Mutations in a minibinder against cilia- and flagella-associated protein 36

The target is cilia- and flagella-associated protein 36 from Heterotrichida, possibly a single domain of it.

Target sequence: MSAMDKMERAMRKIEDFYFGDEDNTGEQMFNTFAKKYSNLFTADMKVTETENKIEHTLAYQEFQHLFESKLDDLVCSEGLTVEEFFKLLQSQSKDDEDCRVFIQVLLSVSDYSSFVEMMAAFCEQNQ

Starting binder: PSEEEKEKMKELIIEKAENFVEENQGYIEILEKKGLSETSERIIKMIEKNIEGYVYLAKQGLAKLN

This is the structural model for those sequences.
Amino acid sequence: MSAMDKMERAMRKIEDFYFGDEDNTGEQMFNTFAKKYSNLFTADMKVTETENKIEHTLAYQEFQHLFESKLDDLVCSEGLTVEEFFKLLQSQSKDDEDCRVFIQVLLSVSDYSSFVEMMAAFCEQNQ
Amino acid sequence: PSEEEKEKMKELIIEKAENFVEENQGYIEILEKKGLSETSERIIKMIEKNIEGYVYLAKQGLAKLN
């Protein structure tokens, strides 16, 4: 099986993760994580600064770790390292808008993390 | 926090959500302009889910500041 075939199979697995055949689809993963953040926001902000900081830090680390671990599992199940997968995607992205946009979709996790960090910083300043 | 600080944070949340949506709608337009394939359609659905997730998160942040 060629490296390009492995890349395409890995892409399909990642896409299927977003649509999922389980109760917890990719959409529900993001919504579940957003609900976890919401619980941090709806919790009484009078909780000690230390507790707020720990909860926000753990949520950020937990989400980023979960997503990265899931990507690693899906990509490696098709016989590629994550490094190989992204190198192949990047090489194809010059001539394939699907590959180029797919990379951007995966990188969008940083926007979620940045949002959570912004809210955590605001809560800490106002303790 | 002061009402002024809350209002500035609300404005920032809205700005970030609008920028996220605009950027990701731009990706959808890129795929539509080149001609949709089965792969393109699946990627667009991923983008729509990302938009929904981010907007939900922004709404939770706004609700907390009210």

Every structure and outcome here reflects a computed view of the interface, not a lab result.

The first mutant of the starting template changes Lys64 to Ala, late in binder helix 2, where the lysine lies against target Phe41 and Thr42. Predicted binding is essentially unaffected. Alanine still reaches Phe41, so the long, charged side chain seems dispensable. The template keeps Lys64.

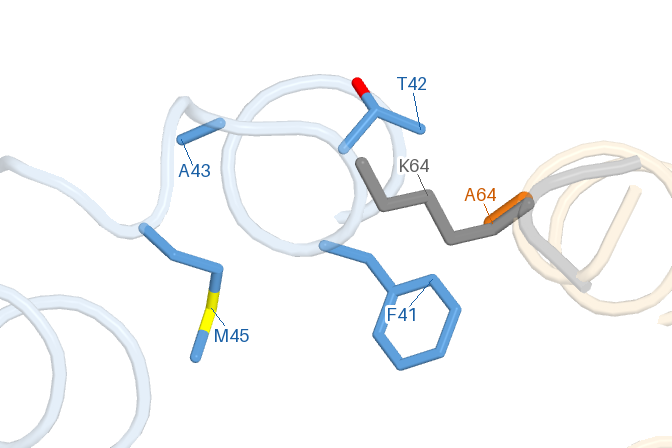
Lys64 to Ala, with the old side chain gray, the new one orange, and target residues including Phe41 and Thr42 blue. In every panel, a dashed line is a polar contact in that particular model; only those that persist from model to model count as bonds in the text.

Leu57 to Trp enlarges a helix 2 residue seated among target Ala34, Tyr112 and Phe115. Calculations indicate that this strongly disfavors complex formation. No reliable binding arrangement emerges, probably because the indole is too bulky for the space leucine fills.

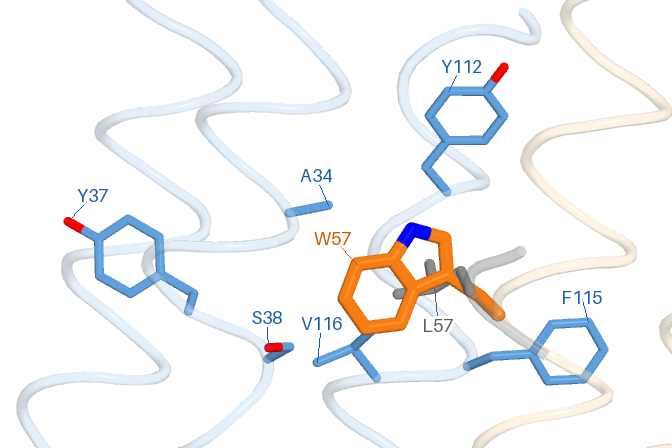
Leu57 to Trp, beside target Ala34, Tyr112 and Phe115.

Tyr27 to Thr, in helix 1, replaces a ring that covers target Val101 and Gln104 and hydrogen bonds to the latter. What this produces is much weaker predicted binding. The binder's placement becomes uncertain, and threonine is likely too short to reach either partner.

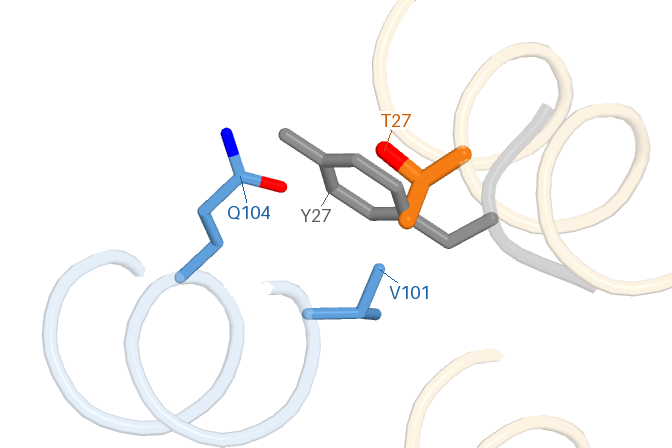
Tyr27 to Thr, with target Val101 and Gln104.

Lys34 to Tyr alters a helix 1 residue that touches target Glu97 and forms a salt bridge with Asp98. Computed affinity falls far below the template's. The complex has no dependable geometry, plausibly because a neutral ring cannot replace the charge pairing.

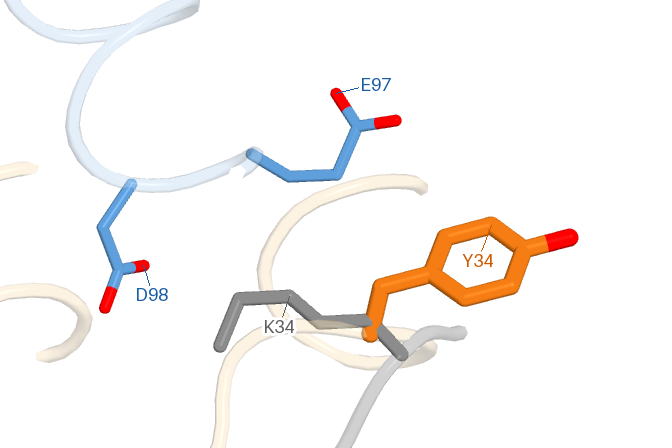
Lys34 to Tyr, laid onto the template's pose near target Glu97 and Asp98.

Asn50 to Gly concerns the middle of helix 2, where asparagine hydrogen bonds to target Tyr18 and Ser108 and, through its backbone, to Tyr112. The modelled grip is far looser than before. Glycine keeps no consistent contact with the target. The lost bonds are the likely cause, and glycine may also weaken the helix.

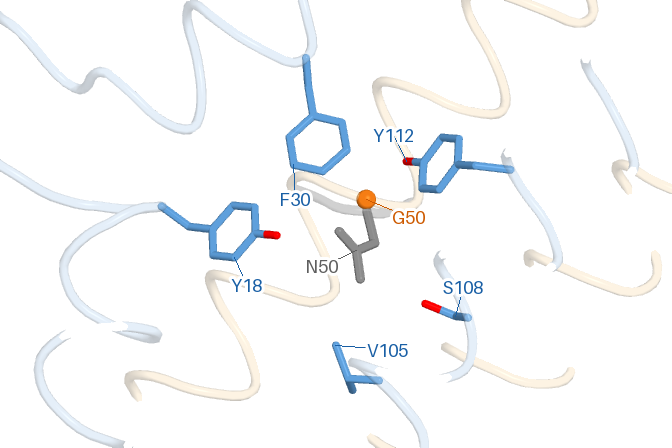
Asn50 to Gly, among target Tyr18, Ser108 and Tyr112.

Tyr54 to Leu, a turn further along, replaces a ring that meets target Asp111, Tyr112 and Phe115, at a position whose backbone also bonds to Tyr112. Predicted binding suffers badly. The binder cannot be placed reliably, suggesting that a smaller hydrophobic group is no substitute for the broad aromatic surface.

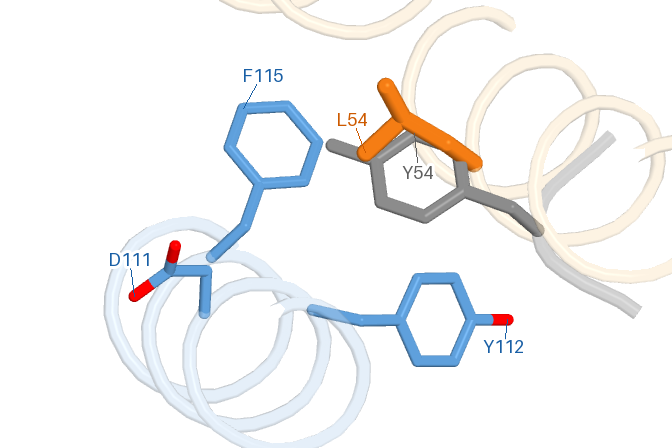
Tyr54 to Leu, with target Asp111, Tyr112 and Phe115.

Lys34 to Arg returns to the lysine that lies along target Glu97 and pairs with Asp98. Complex formation is calculated to be heavily disfavored, with no trustworthy arrangement of the chains. Since arginine is also positive, lysine's size or shape probably matters too.

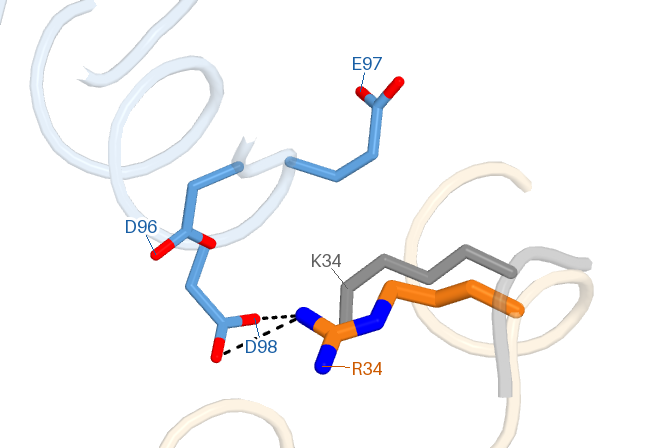
Lys34 to Arg, near target Asp96, Glu97 and Asp98.

Arg42 to Lys falls early in helix 2. The arginine forms salt bridges with target Glu15 and Asp16, touches Phe19, and sits against the like-charged Arg12. The mutation produces much weaker modelled binding. The docking is too uncertain to yield contacts, but lysine may be unable to span both acids as a guanidinium group can.

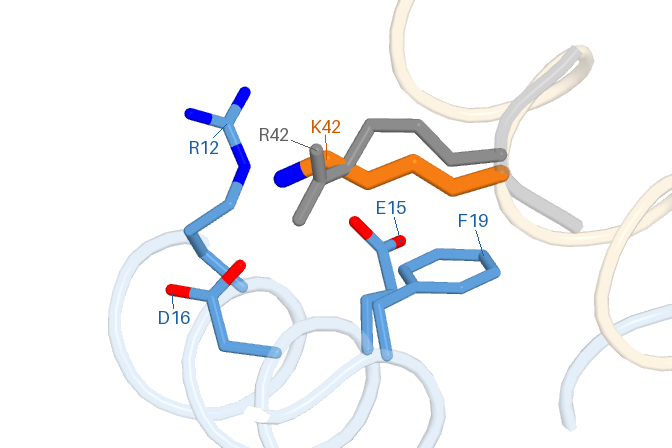
Arg42 to Lys, laid onto the template's pose by target Arg12, Glu15, Asp16 and Phe19.

Glu5 to Asp shortens a helix 1 residue that only grazes target Phe122 and Asn126. Expected affinity roughly matches the template's. Aspartate still brushes Phe122, so this peripheral position appears to contribute little. Glu5 stays.

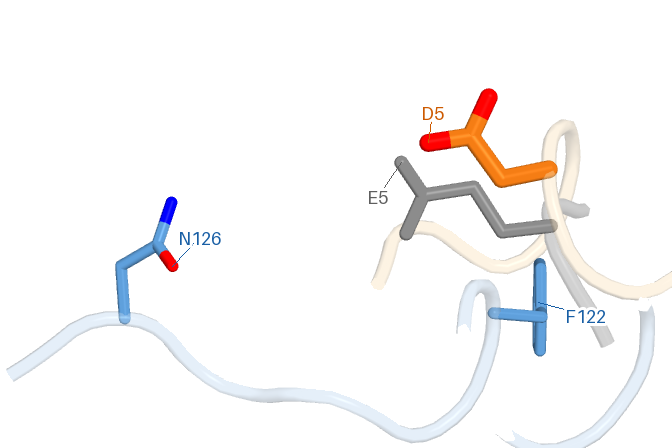
Glu5 to Asp, with target Phe122 and Asn126.

Met9 to Tyr replaces a flexible helix 1 side chain resting on target Met118 and Phe122. The predicted grip is looser than before. Tyrosine keeps Phe122 and adds a hydrogen bond to target Gln125, but leaves Met118. The new bond apparently does not make up for a poorer nonpolar fit.

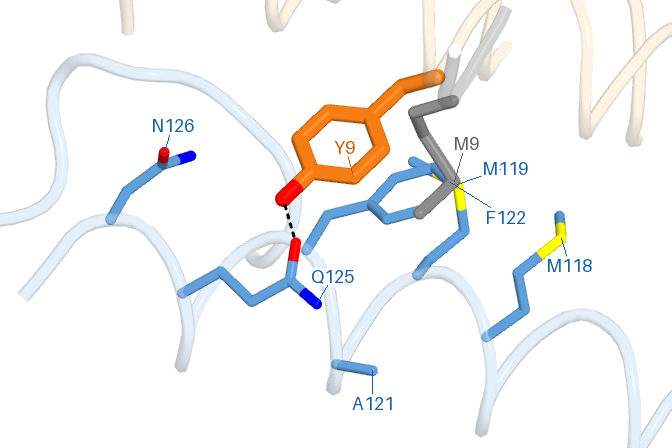
Met9 to Tyr, beside target Met118, Phe122 and Gln125.

Gln60 to Ile changes a helix 2 residue that hydrogen bonds to target Ser38. Predicted binding improves, and this mutant becomes the template. Isoleucine lies against target Tyr37 and Ser38, and this nonpolar contact may be worth more than the bond. Elsewhere, binder Leu57 gains target Phe33, binder Glu5 settles on target Phe122, and binder Lys64 trades target Phe41 for a hydrogen bond to the Ser38 backbone. Binder Met9 loses target Met118.

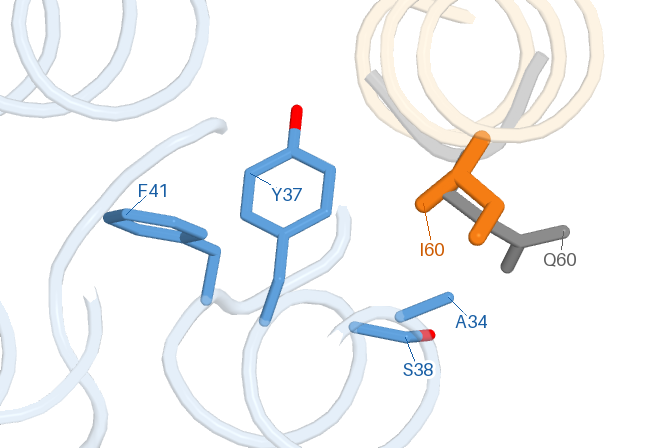
Gln60 to Ile, with target Tyr37, Ser38 and Phe41.

Lys34 to Arg is now made on the Ile60 template, where lysine still contacts target Glu97 and Asp98. Calculations again show complex formation strongly disfavored. The binding geometry is once more unresolved, reinforcing the inference that charge alone is insufficient here.

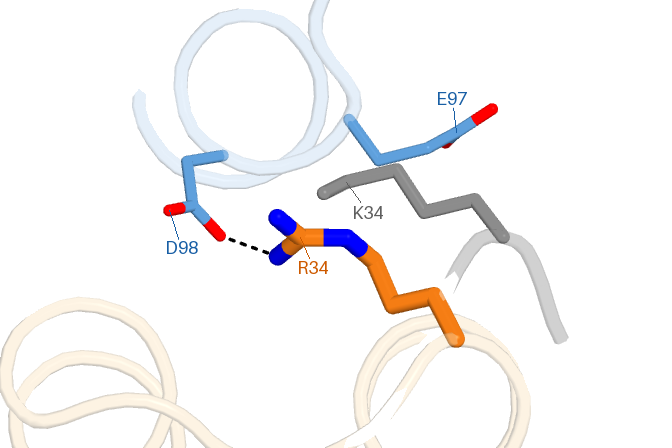
Lys34 to Arg, beside target Glu97 and Asp98.

Ile60 to Thr puts a smaller, polar residue where isoleucine meets target Tyr37 and Ser38. The result is weaker computed binding. Threonine only skims target Ala34, and binder Leu57 loses target Phe33 and Tyr37, although some contacts form elsewhere. Both residues are beta-branched, so isoleucine's advantage probably lies in its nonpolar bulk.

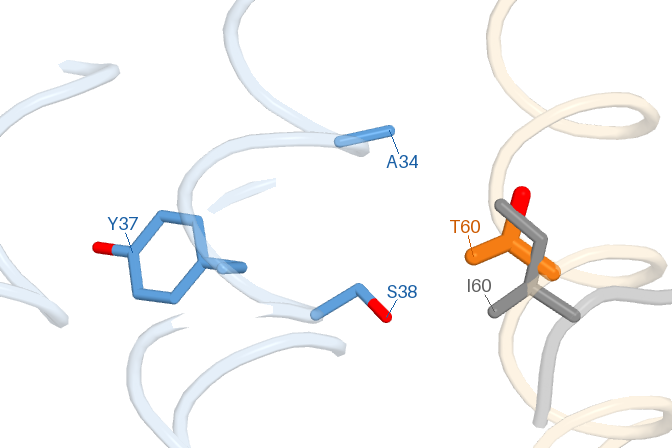
Ile60 to Thr, with target Ala34, Tyr37 and Ser38.

Leu12 to Glu places a charge on helix 1 where leucine touches target Met118. Predicted affinity drops sharply relative to the template. Glutamate still reaches Met118, but other contacts shift: binder Pro1 and Glu5 leave target Phe122, while binder Ile13 gains it. Holding a carboxylate against a nonpolar surface is likely costly.

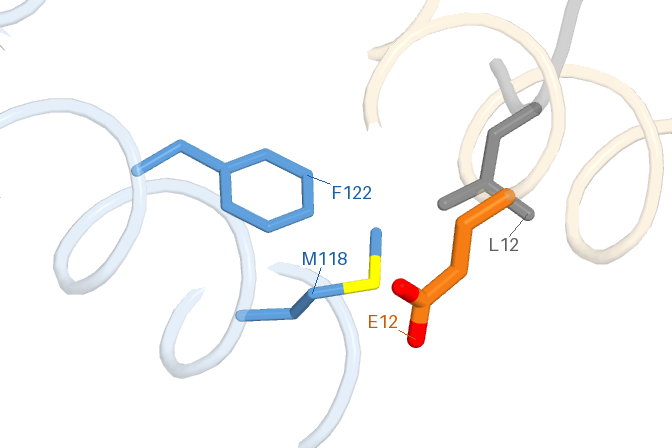
Leu12 to Glu, near target Met118 and Phe122.

Leu31 to Pro changes a helix 1 residue lying against target Glu97 and Val101. The expected grip is far looser than before. No credible placement is found, probably because proline, lacking a backbone amide hydrogen, distorts the helix that also carries Tyr27 and Lys34.

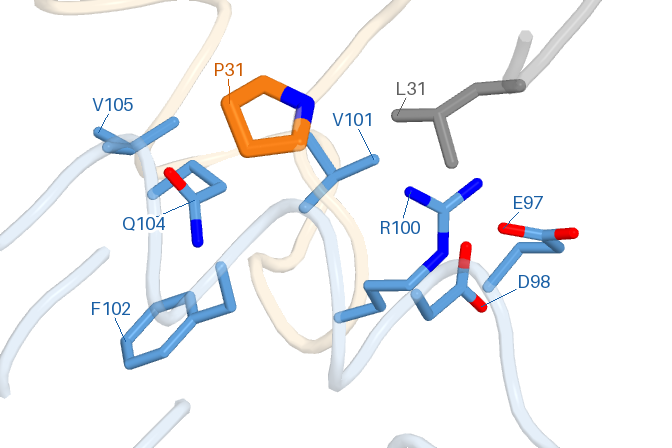
Leu31 to Pro, laid onto the template's pose by target Glu97, Asp98 and Val101.

Gly53 to Asn adds a side chain in helix 2 where glycine scarcely reaches target Tyr112. Modelled binding improves, and the mutation joins the template. Asparagine fits against target Phe30 and Tyr112 and hydrogen bonds to the latter, plausibly filling a gap. Binder Lys49 gains target Tyr18, while binder Asn50 loses its backbone bond to Tyr112 and gains a bond to the backbone of target Val105.

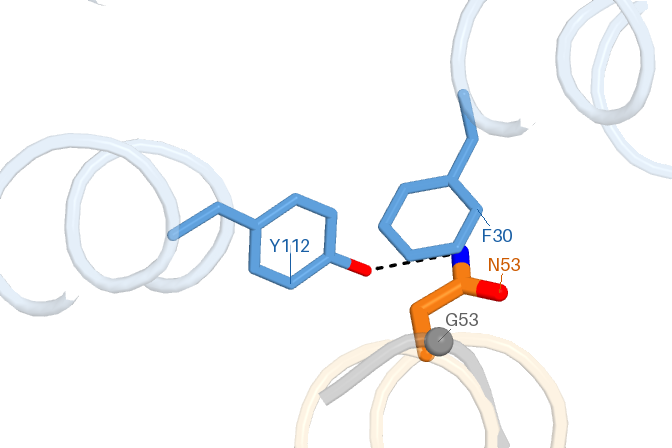
Gly53 to Asn, with target Phe30 and Tyr112.

The best design overall carries Gln60 to Ile and Gly53 to Asn. It is predicted to bind far better than the starting binder, with a confidently modelled interface.

Final binder: PSEEEKEKMKELIIEKAENFVEENQGYIEILEKKGLSETSERIIKMIEKNIENYVYLAKIGLAKLN

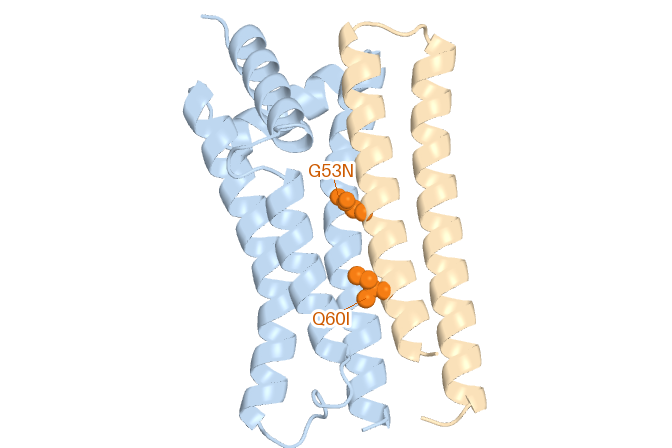
The whole final complex, with the target pale blue, the binder pale orange, and binder Asn53 and Ile60 as orange spheres.

The predictions favor a binder that covers the target's aromatic and nonpolar surfaces with closely fitting side chains. On helix 2, that means an aromatic Tyr54 and a medium-sized Leu57 against target Phe115, and a nonpolar Ile60 against target Tyr37. On helix 1, it means a flexible Met9 by target Phe122, an uncharged Leu12 by target Met118, and the Tyr27 ring over target Val101.

The favored polar contacts are just as specific. Binder Asn50 and Asn53 supply hydrogen bonds around target Tyr18, Ser108 and Tyr112, binder Lys34 pairs with target Asp98, and binder Arg42 pairs with target Glu15. The predictions argue against interchanging lysine and arginine at those salt bridges, putting large rings at 9 or 57, shrinking 27, 50, 54 or 60, placing an acid at 12, or introducing proline at 31. Binder positions 5 and 64 tolerate the smaller side chains tried.